The target is mitochondrial 5-demethoxyubiquinone hydroxylase.

Target sequence: MLHRMMRVDHAGEYGANRIYAGQMAVLGRTQTGPLIQHMWDQEKRHLAKFNEILAENRVRPTFLLPLWNISGFLLGASSALLGKEGAMACTVAVEESISEHYNSQIRALMEQDPDRYTELLQVIKEFRDEEMEHHDTGLEQNAESVSICLFVLFLFQYV

Starting minibinder: PEEPIIKAIIKIITDYILLKRILKENPGMSKKSKIVPIVKFIVNSMFTIEEVVEEIIDEKEEQ

Every structure and outcome here is computed, and none is measured.

## Trial 1

Problem: Is any binding penalty predicted from mutating the binder's valine 39 to phenylalanine, methionine 46 to tyrosine, glutamate 50 to aspartate and glutamate 54 to aspartate?

Solution: Yes, a penalty, and no reliable complex emerges. In the baseline, the best design so far, Glu50 hydrogen-bonds to target Thr62 and Trp68, while Glu54 forms salt bridges with target Arg7 and Arg60. The shorter aspartates may fall short, or the new rings may crowd the interface.

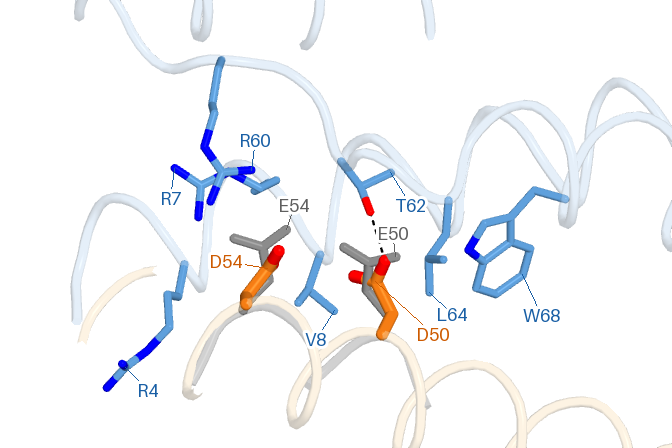
Glutamates 50 and 54 to aspartate near target Arg7, Thr62 and Trp68, with old side chains gray, new ones orange and target residues blue. Here and below, any dashes link polar atoms that lie close in one sampled model; the discussion ignores those that don't recur across predictions.

## Trial 2

Problem: With lysine 40 to glutamine, glutamate 50 to arginine, glutamate 54 to aspartate and glutamate 55 to serine, is predicted binding tighter or looser?

Solution: Much looser, with no dependable placement. Gln40 lacks the charge that paired with target Glu96 and Glu100, and Arg50 may be repelled by the target's nearby arginines.

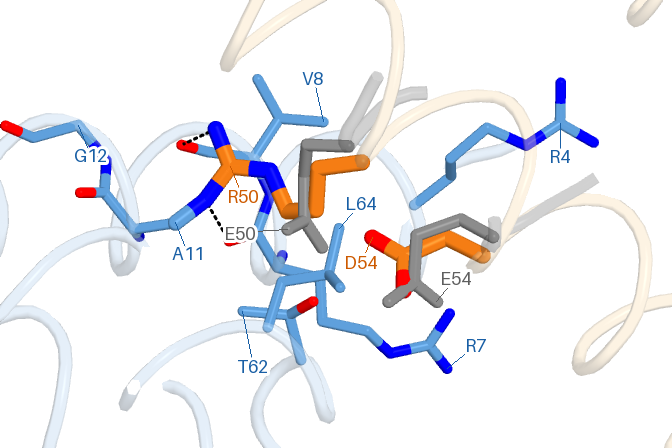
Glutamate 50 to arginine and glutamate 54 to aspartate near target Arg4, Arg7 and Thr62.

## Trial 3

Problem: Do serine 33 to aspartate, isoleucine 49 to alanine, glutamate 54 to serine and aspartate 58 to asparagine help or hurt predicted binding?

Solution: Neither. Salt bridges to target Arg4, Arg7 and Arg60 disappear, but Ser54 and Asn58 hydrogen-bond to that same Arg7, perhaps compensating.

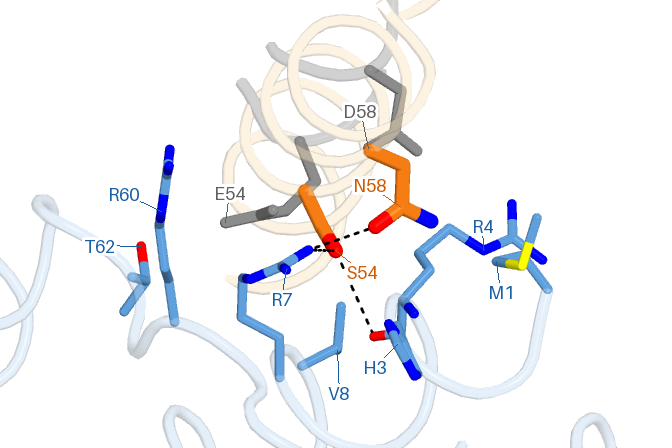
Glutamate 54 to serine and aspartate 58 to asparagine near target Arg4, Arg7 and Arg60.

## Trial 4

Problem: What are serine 33 to threonine, valine 43 to isoleucine, glutamate 51 to glutamine and glutamate 61 to histidine predicted to do to binding?

Solution: Likely nothing. The larger Ile43 still touches target Ser97 and adds its neighbors Leu75 and Val94, while Thr33 reaches target Ile148. The added packing brings no net benefit.

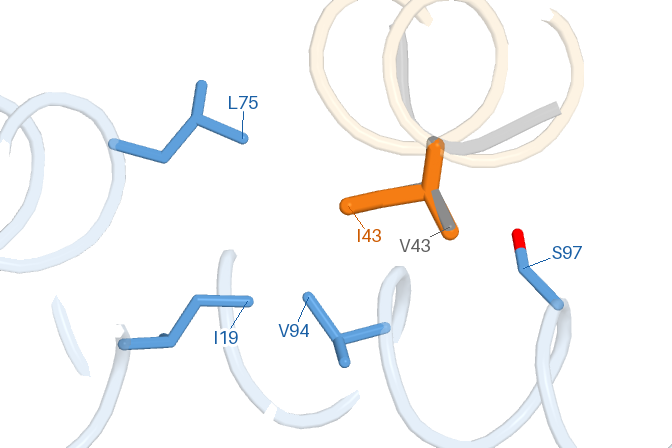
Valine 43 to isoleucine near target Leu75, Val94 and Ser97.

## Trial 5

Problem: Are lysine 40 to histidine, phenylalanine 47 to tyrosine, glutamate 51 to methionine and glutamate 54 to lysine a predicted gain or loss?

Solution: Seemingly a wash. Tyr47 keeps the old ring's contacts, including target Trp68, Ile98 and His101. His40 trades salt bridges for packing and a hydrogen bond to target Glu100. Even Lys54 is tolerated beside the like-charged target Arg7.

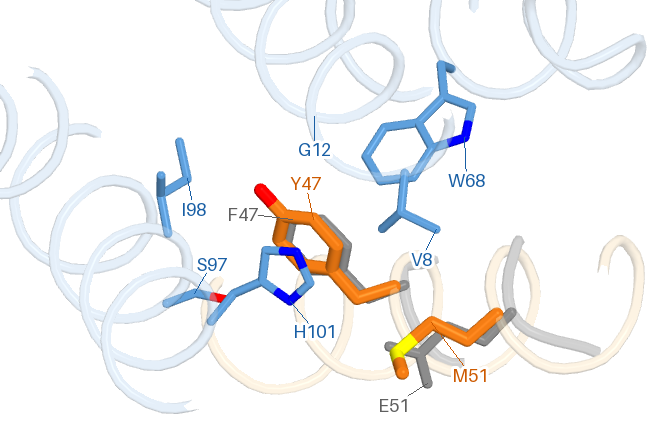
Phenylalanine 47 to tyrosine and glutamate 51 to methionine near target Val8, Trp68 and His101.

## Trial 6

Problem: Are lysine 32 to arginine, valine 36 to tryptophan, isoleucine 49 to phenylalanine and aspartate 58 to threonine predicted to improve on the baseline?

Solution: No, the designs are roughly equal. Arg32 keeps the salt bridge to target Glu85, Trp36 spreads onto target Val92, Cys149 and Leu153, and Phe49 meets target Leu64 and Leu67. Lost salt bridges to target Arg4 and Glu96 may offset this packing.

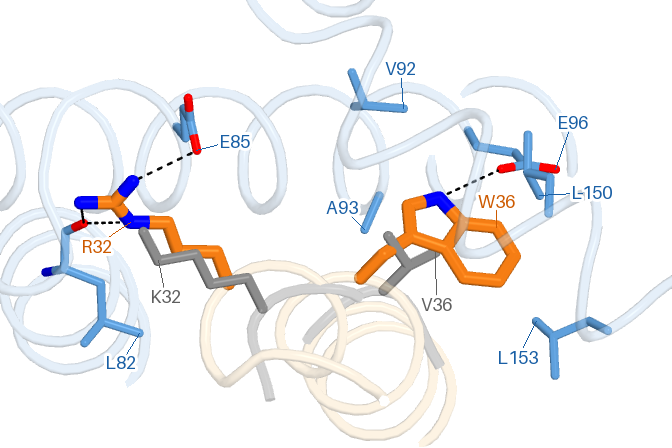
Valine 36 to tryptophan and lysine 32 to arginine near target Glu85, Val92 and Leu153.

## Trial 7

Problem: Is any binding penalty expected from asparagine 44 to serine, phenylalanine 47 to tyrosine, glutamate 50 to arginine and glutamate 54 to phenylalanine?

Solution: Yes, a large one, with no credible complex. Tyr47 was tolerated earlier, so suspicion falls on Arg50 and Phe54, which put bulk where acids made polar contacts.

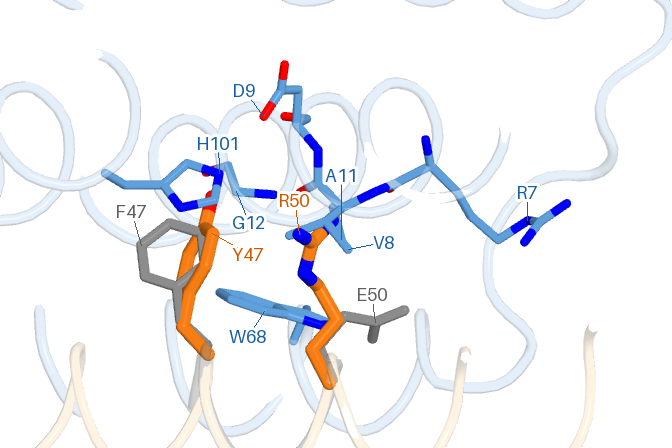
Phenylalanine 47 to tyrosine and glutamate 50 to arginine, laid onto the earlier design's pose near target Arg7, Trp68 and His101.

## Trial 8

Problem: With methionine 29 to isoleucine, isoleucine 42 to glutamine, glutamate 51 to tryptophan and glutamate 54 to phenylalanine, is modelled binding tighter or looser?

Solution: Far looser, and the binder's placement is uncertain. Polar Gln42 may suit target Leu75 poorly, and Trp51 and Phe54 may crowd target Val8 and Arg7.

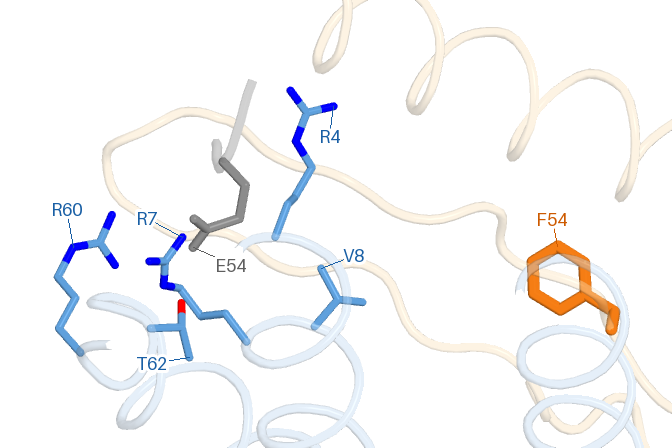
Glutamate 54 to phenylalanine, laid onto the earlier design's pose near target Arg4, Arg7 and Arg60.

## Trial 9

Problem: Do lysine 32 to alanine and glutamate 50 to threonine help or hurt predicted binding?

Solution: They help, and both enter the baseline. Thr50 keeps the hydrogen bond to target Trp68 and packs against target Thr62 and Leu64, plausibly sparing the cost of burying a charge. Ala32 still touches target Glu85, without the salt bridge. Neither mutation's share is isolated.

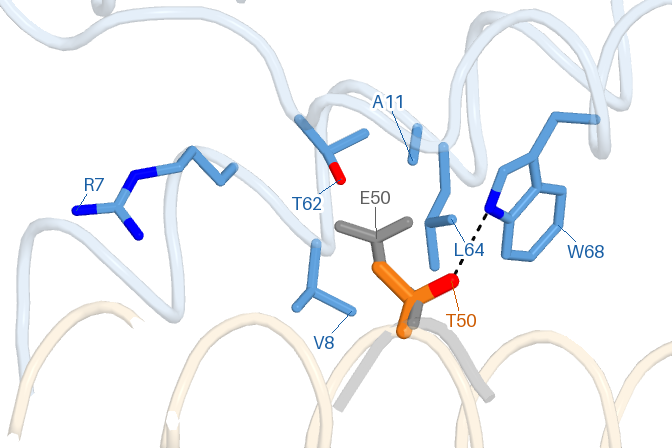
Glutamate 50 to threonine near target Thr62, Leu64 and Trp68.

## Trial 10

Problem: What are alanine 32 to isoleucine, phenylalanine 47 to leucine, glutamate 55 to histidine and isoleucine 57 to methionine expected to do to binding?

Solution: Likely nothing. The smaller Leu47 loses target Val8, Gly12 and Ile98 but retains Trp68 and His101, suggesting that a ring is optional. The other mutated positions keep their partners.

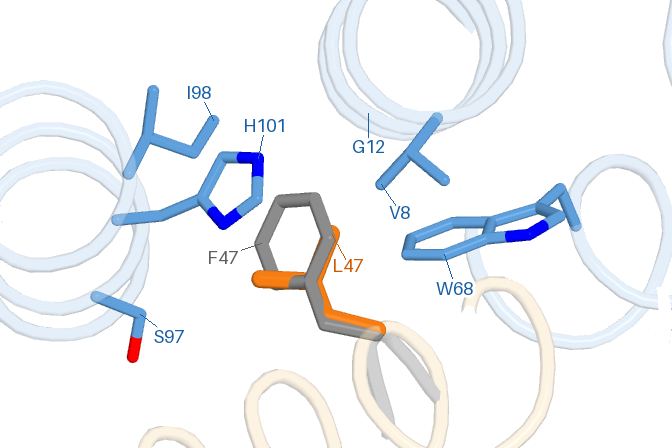
Phenylalanine 47 to leucine near target Trp68, Ile98 and His101.

## Trial 11

Problem: Are valine 36 to tryptophan and proline 37 to lysine a predicted gain or loss?

Solution: Seemingly neither. Trp36 gains a hydrogen bond to target Glu96, but binder Ile35 loses target Ser79 and Gly86, possibly cancelling the benefit. Lys37 makes no lasting contact.

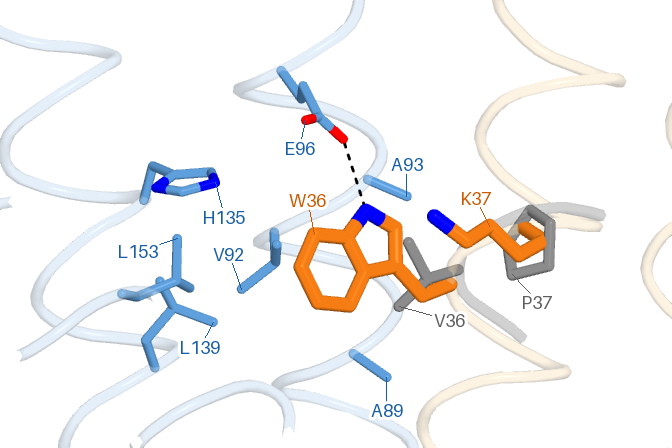
Valine 36 to tryptophan and proline 37 to lysine near target Val92, Ala93 and Glu96.

## Trial 12

Problem: Are isoleucine 22 to leucine, alanine 32 to glycine, methionine 46 to arginine and glutamate 51 to arginine predicted to improve on the baseline?

Solution: No, they are a step backward. Arg46 loses target Ser71 and brings charge against target Gly15 and Trp68, a surface that probably prefers methionine. Gly32 and Arg51 only graze the target, where their predecessors packed against it.

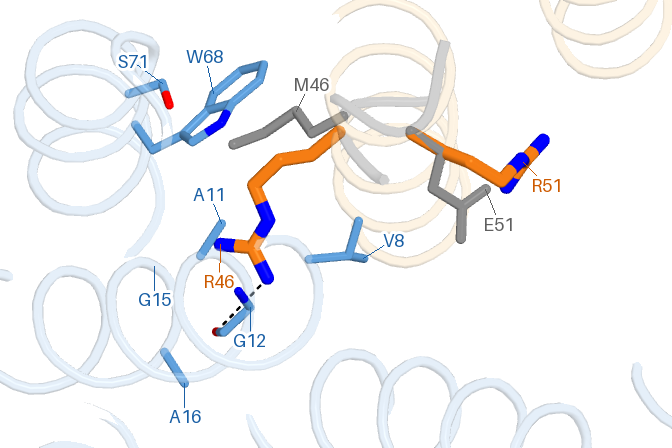
Methionine 46 and glutamate 51 to arginine near target Val8, Gly15 and Trp68.

## Trial 13

Problem: Is any binding penalty predicted from valine 43 to methionine and glutamate 51 to leucine?

Solution: None, and no bonus either. Met43 extends beyond target Ser97 to Trp68, Val94 and Ile98, while Leu51 stays on target Val8. As with isoleucine, enlarging position 43 adds contacts without evident reward.

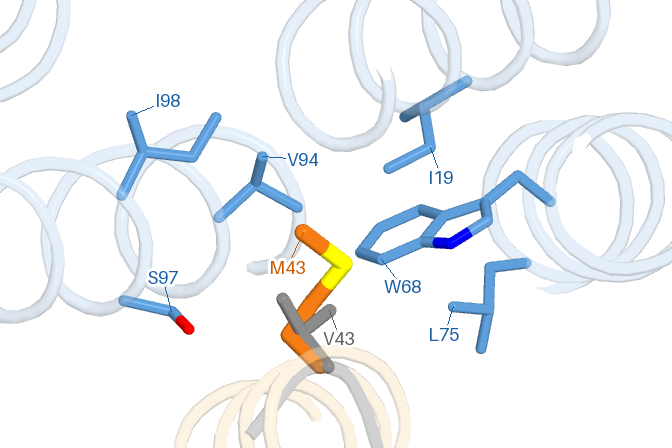
Valine 43 to methionine near target Trp68, Val94 and Ile98.

## Trial 14

Problem: With leucine 18 to histidine, lysine 40 to proline, valine 53 to proline and glutamate 54 to methionine, is predicted binding tighter or looser?

Solution: Much looser, with no trustworthy complex. Proline cannot donate a backbone hydrogen bond, so Pro40 and Pro53 probably disrupt the binder's second helix, its main contact surface. Positions 40 and 54 also lose the charges behind their salt bridges.

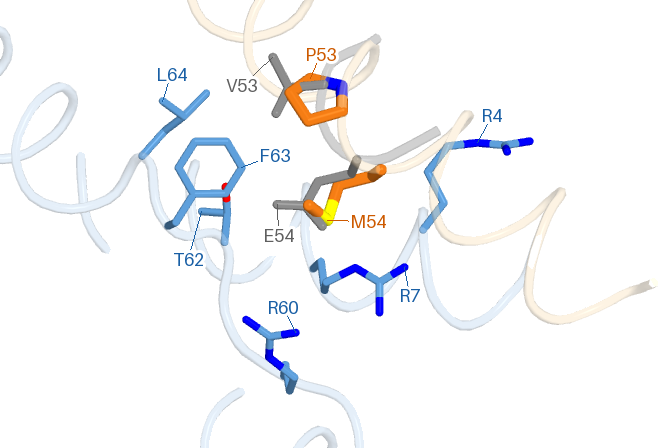
Glutamate 54 to methionine and valine 53 to proline near target Arg7, Arg60 and Leu64.

## Trial 15

Problem: Do isoleucine 22 to leucine, valine 36 to isoleucine, serine 45 to threonine and lysine 60 to leucine help or hurt predicted binding?

Solution: Neither. Ile36 stays on target Ala89 and Ala93, merely exchanging one hydrophobic neighbor, Leu150, for another, Val92. The other mutations make no persistent contact.

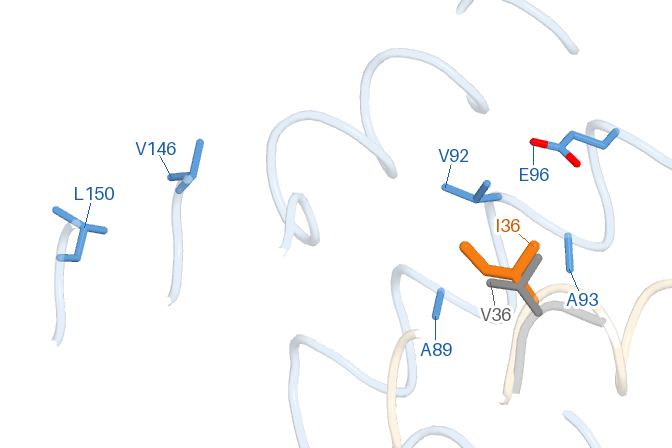
Valine 36 to isoleucine near target Ala89, Val92 and Ala93.

## Trial 16

Problem: What are serine 33 to glycine, valine 36 to tyrosine, asparagine 44 to arginine and isoleucine 49 to leucine predicted to do to binding?

Solution: Likely enhance it, and all enter the baseline. Tyr36 packs against target Val92, Ala93 and Val152, and hydrogen-bonds to target Glu96 and the Cys149 backbone. Arg44 trades a hydrogen bond to target Ser97 for a salt bridge to Glu100 and packing on Phe156. Leu49 settles onto target Leu64, and the binder's first helix engages the target's tail. Credit cannot be divided, though tryptophan's neutral trials suggest that bulk at 36 is insufficient.

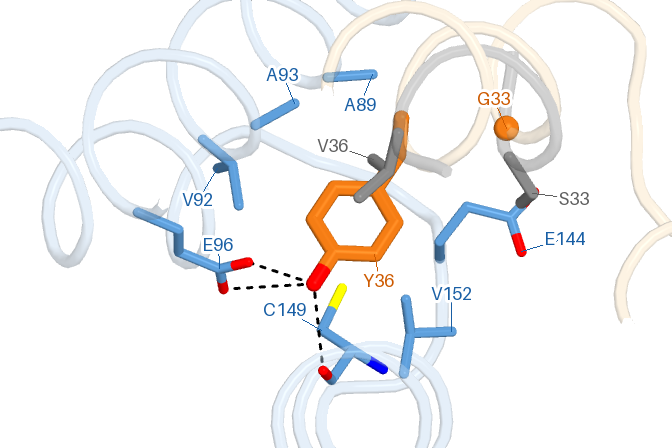
Valine 36 to tyrosine and serine 33 to glycine near target Glu96, Cys149 and Val152.

## Trial 17

Problem: Are isoleucine 6 to arginine, lysine 24 to arginine, lysine 34 to arginine and lysine 60 to leucine a predicted gain or loss?

Solution: Seemingly a gain, and all are kept. None of these positions steadily touches the target before or after, so contacts do not explain the result.

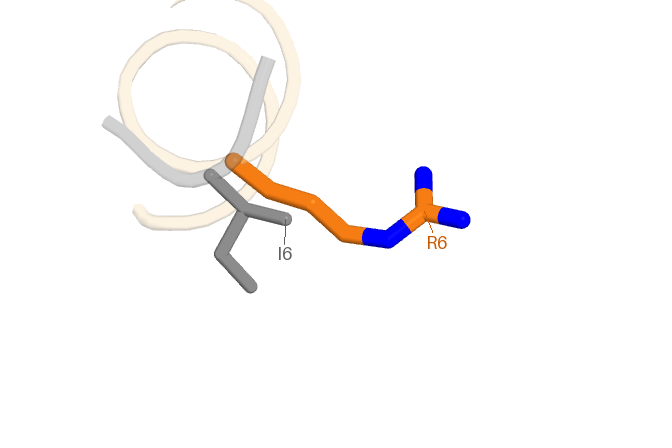
Isoleucine 6 to arginine, with no target residue close enough to draw.

## What the predictions favor

The best design combines trials 9, 16 and 17 and is predicted to bind far better than the start.

Final sequence: PEEPIRKAIIKIITDYILLKRILRENPGMSKAGRIYPIVKFIVRSMFTLTEVVEEIIDELEEQ

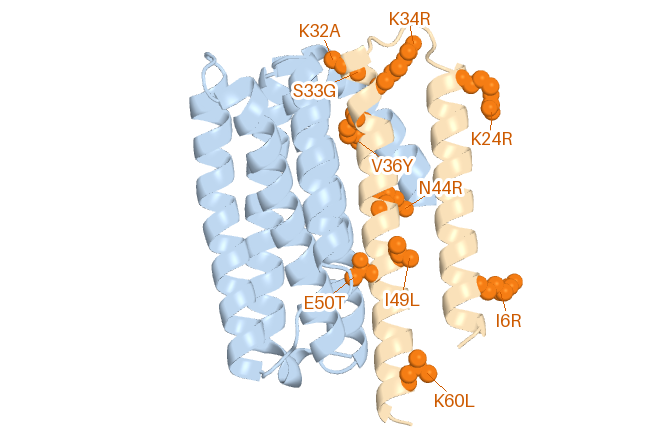
The final complex, with the target pale blue, the binder pale orange and side chains that differ from the start as orange spheres.

The predictions favor an unbroken second helix with hydrophobic side chains at binder positions 35, 39, 42, 43, 46, 47, 49, 53 and 57. Extra bulk at 43 brings no evident benefit, and 47 accepts phenylalanine, tyrosine or leucine. Binder Leu18 and Ile22 cover the target's hydrophobic tail.

Among polar contacts, the favored combinations place tyrosine at 36 to pack and hydrogen-bond beside target Glu96, and small, neutral threonine at 50 beside target Trp68. Binder Lys40 and Arg44 face the target's glutamates, and binder Glu54 and Asp58 face its arginines, although the salt bridges at 40, 54 and 58 appear replaceable.

The predictions discourage prolines at 40 and 53, glutamine at 42, arginine at 46 or 50, and aspartate or phenylalanine at 54, with the caution that each appears only alongside other mutations.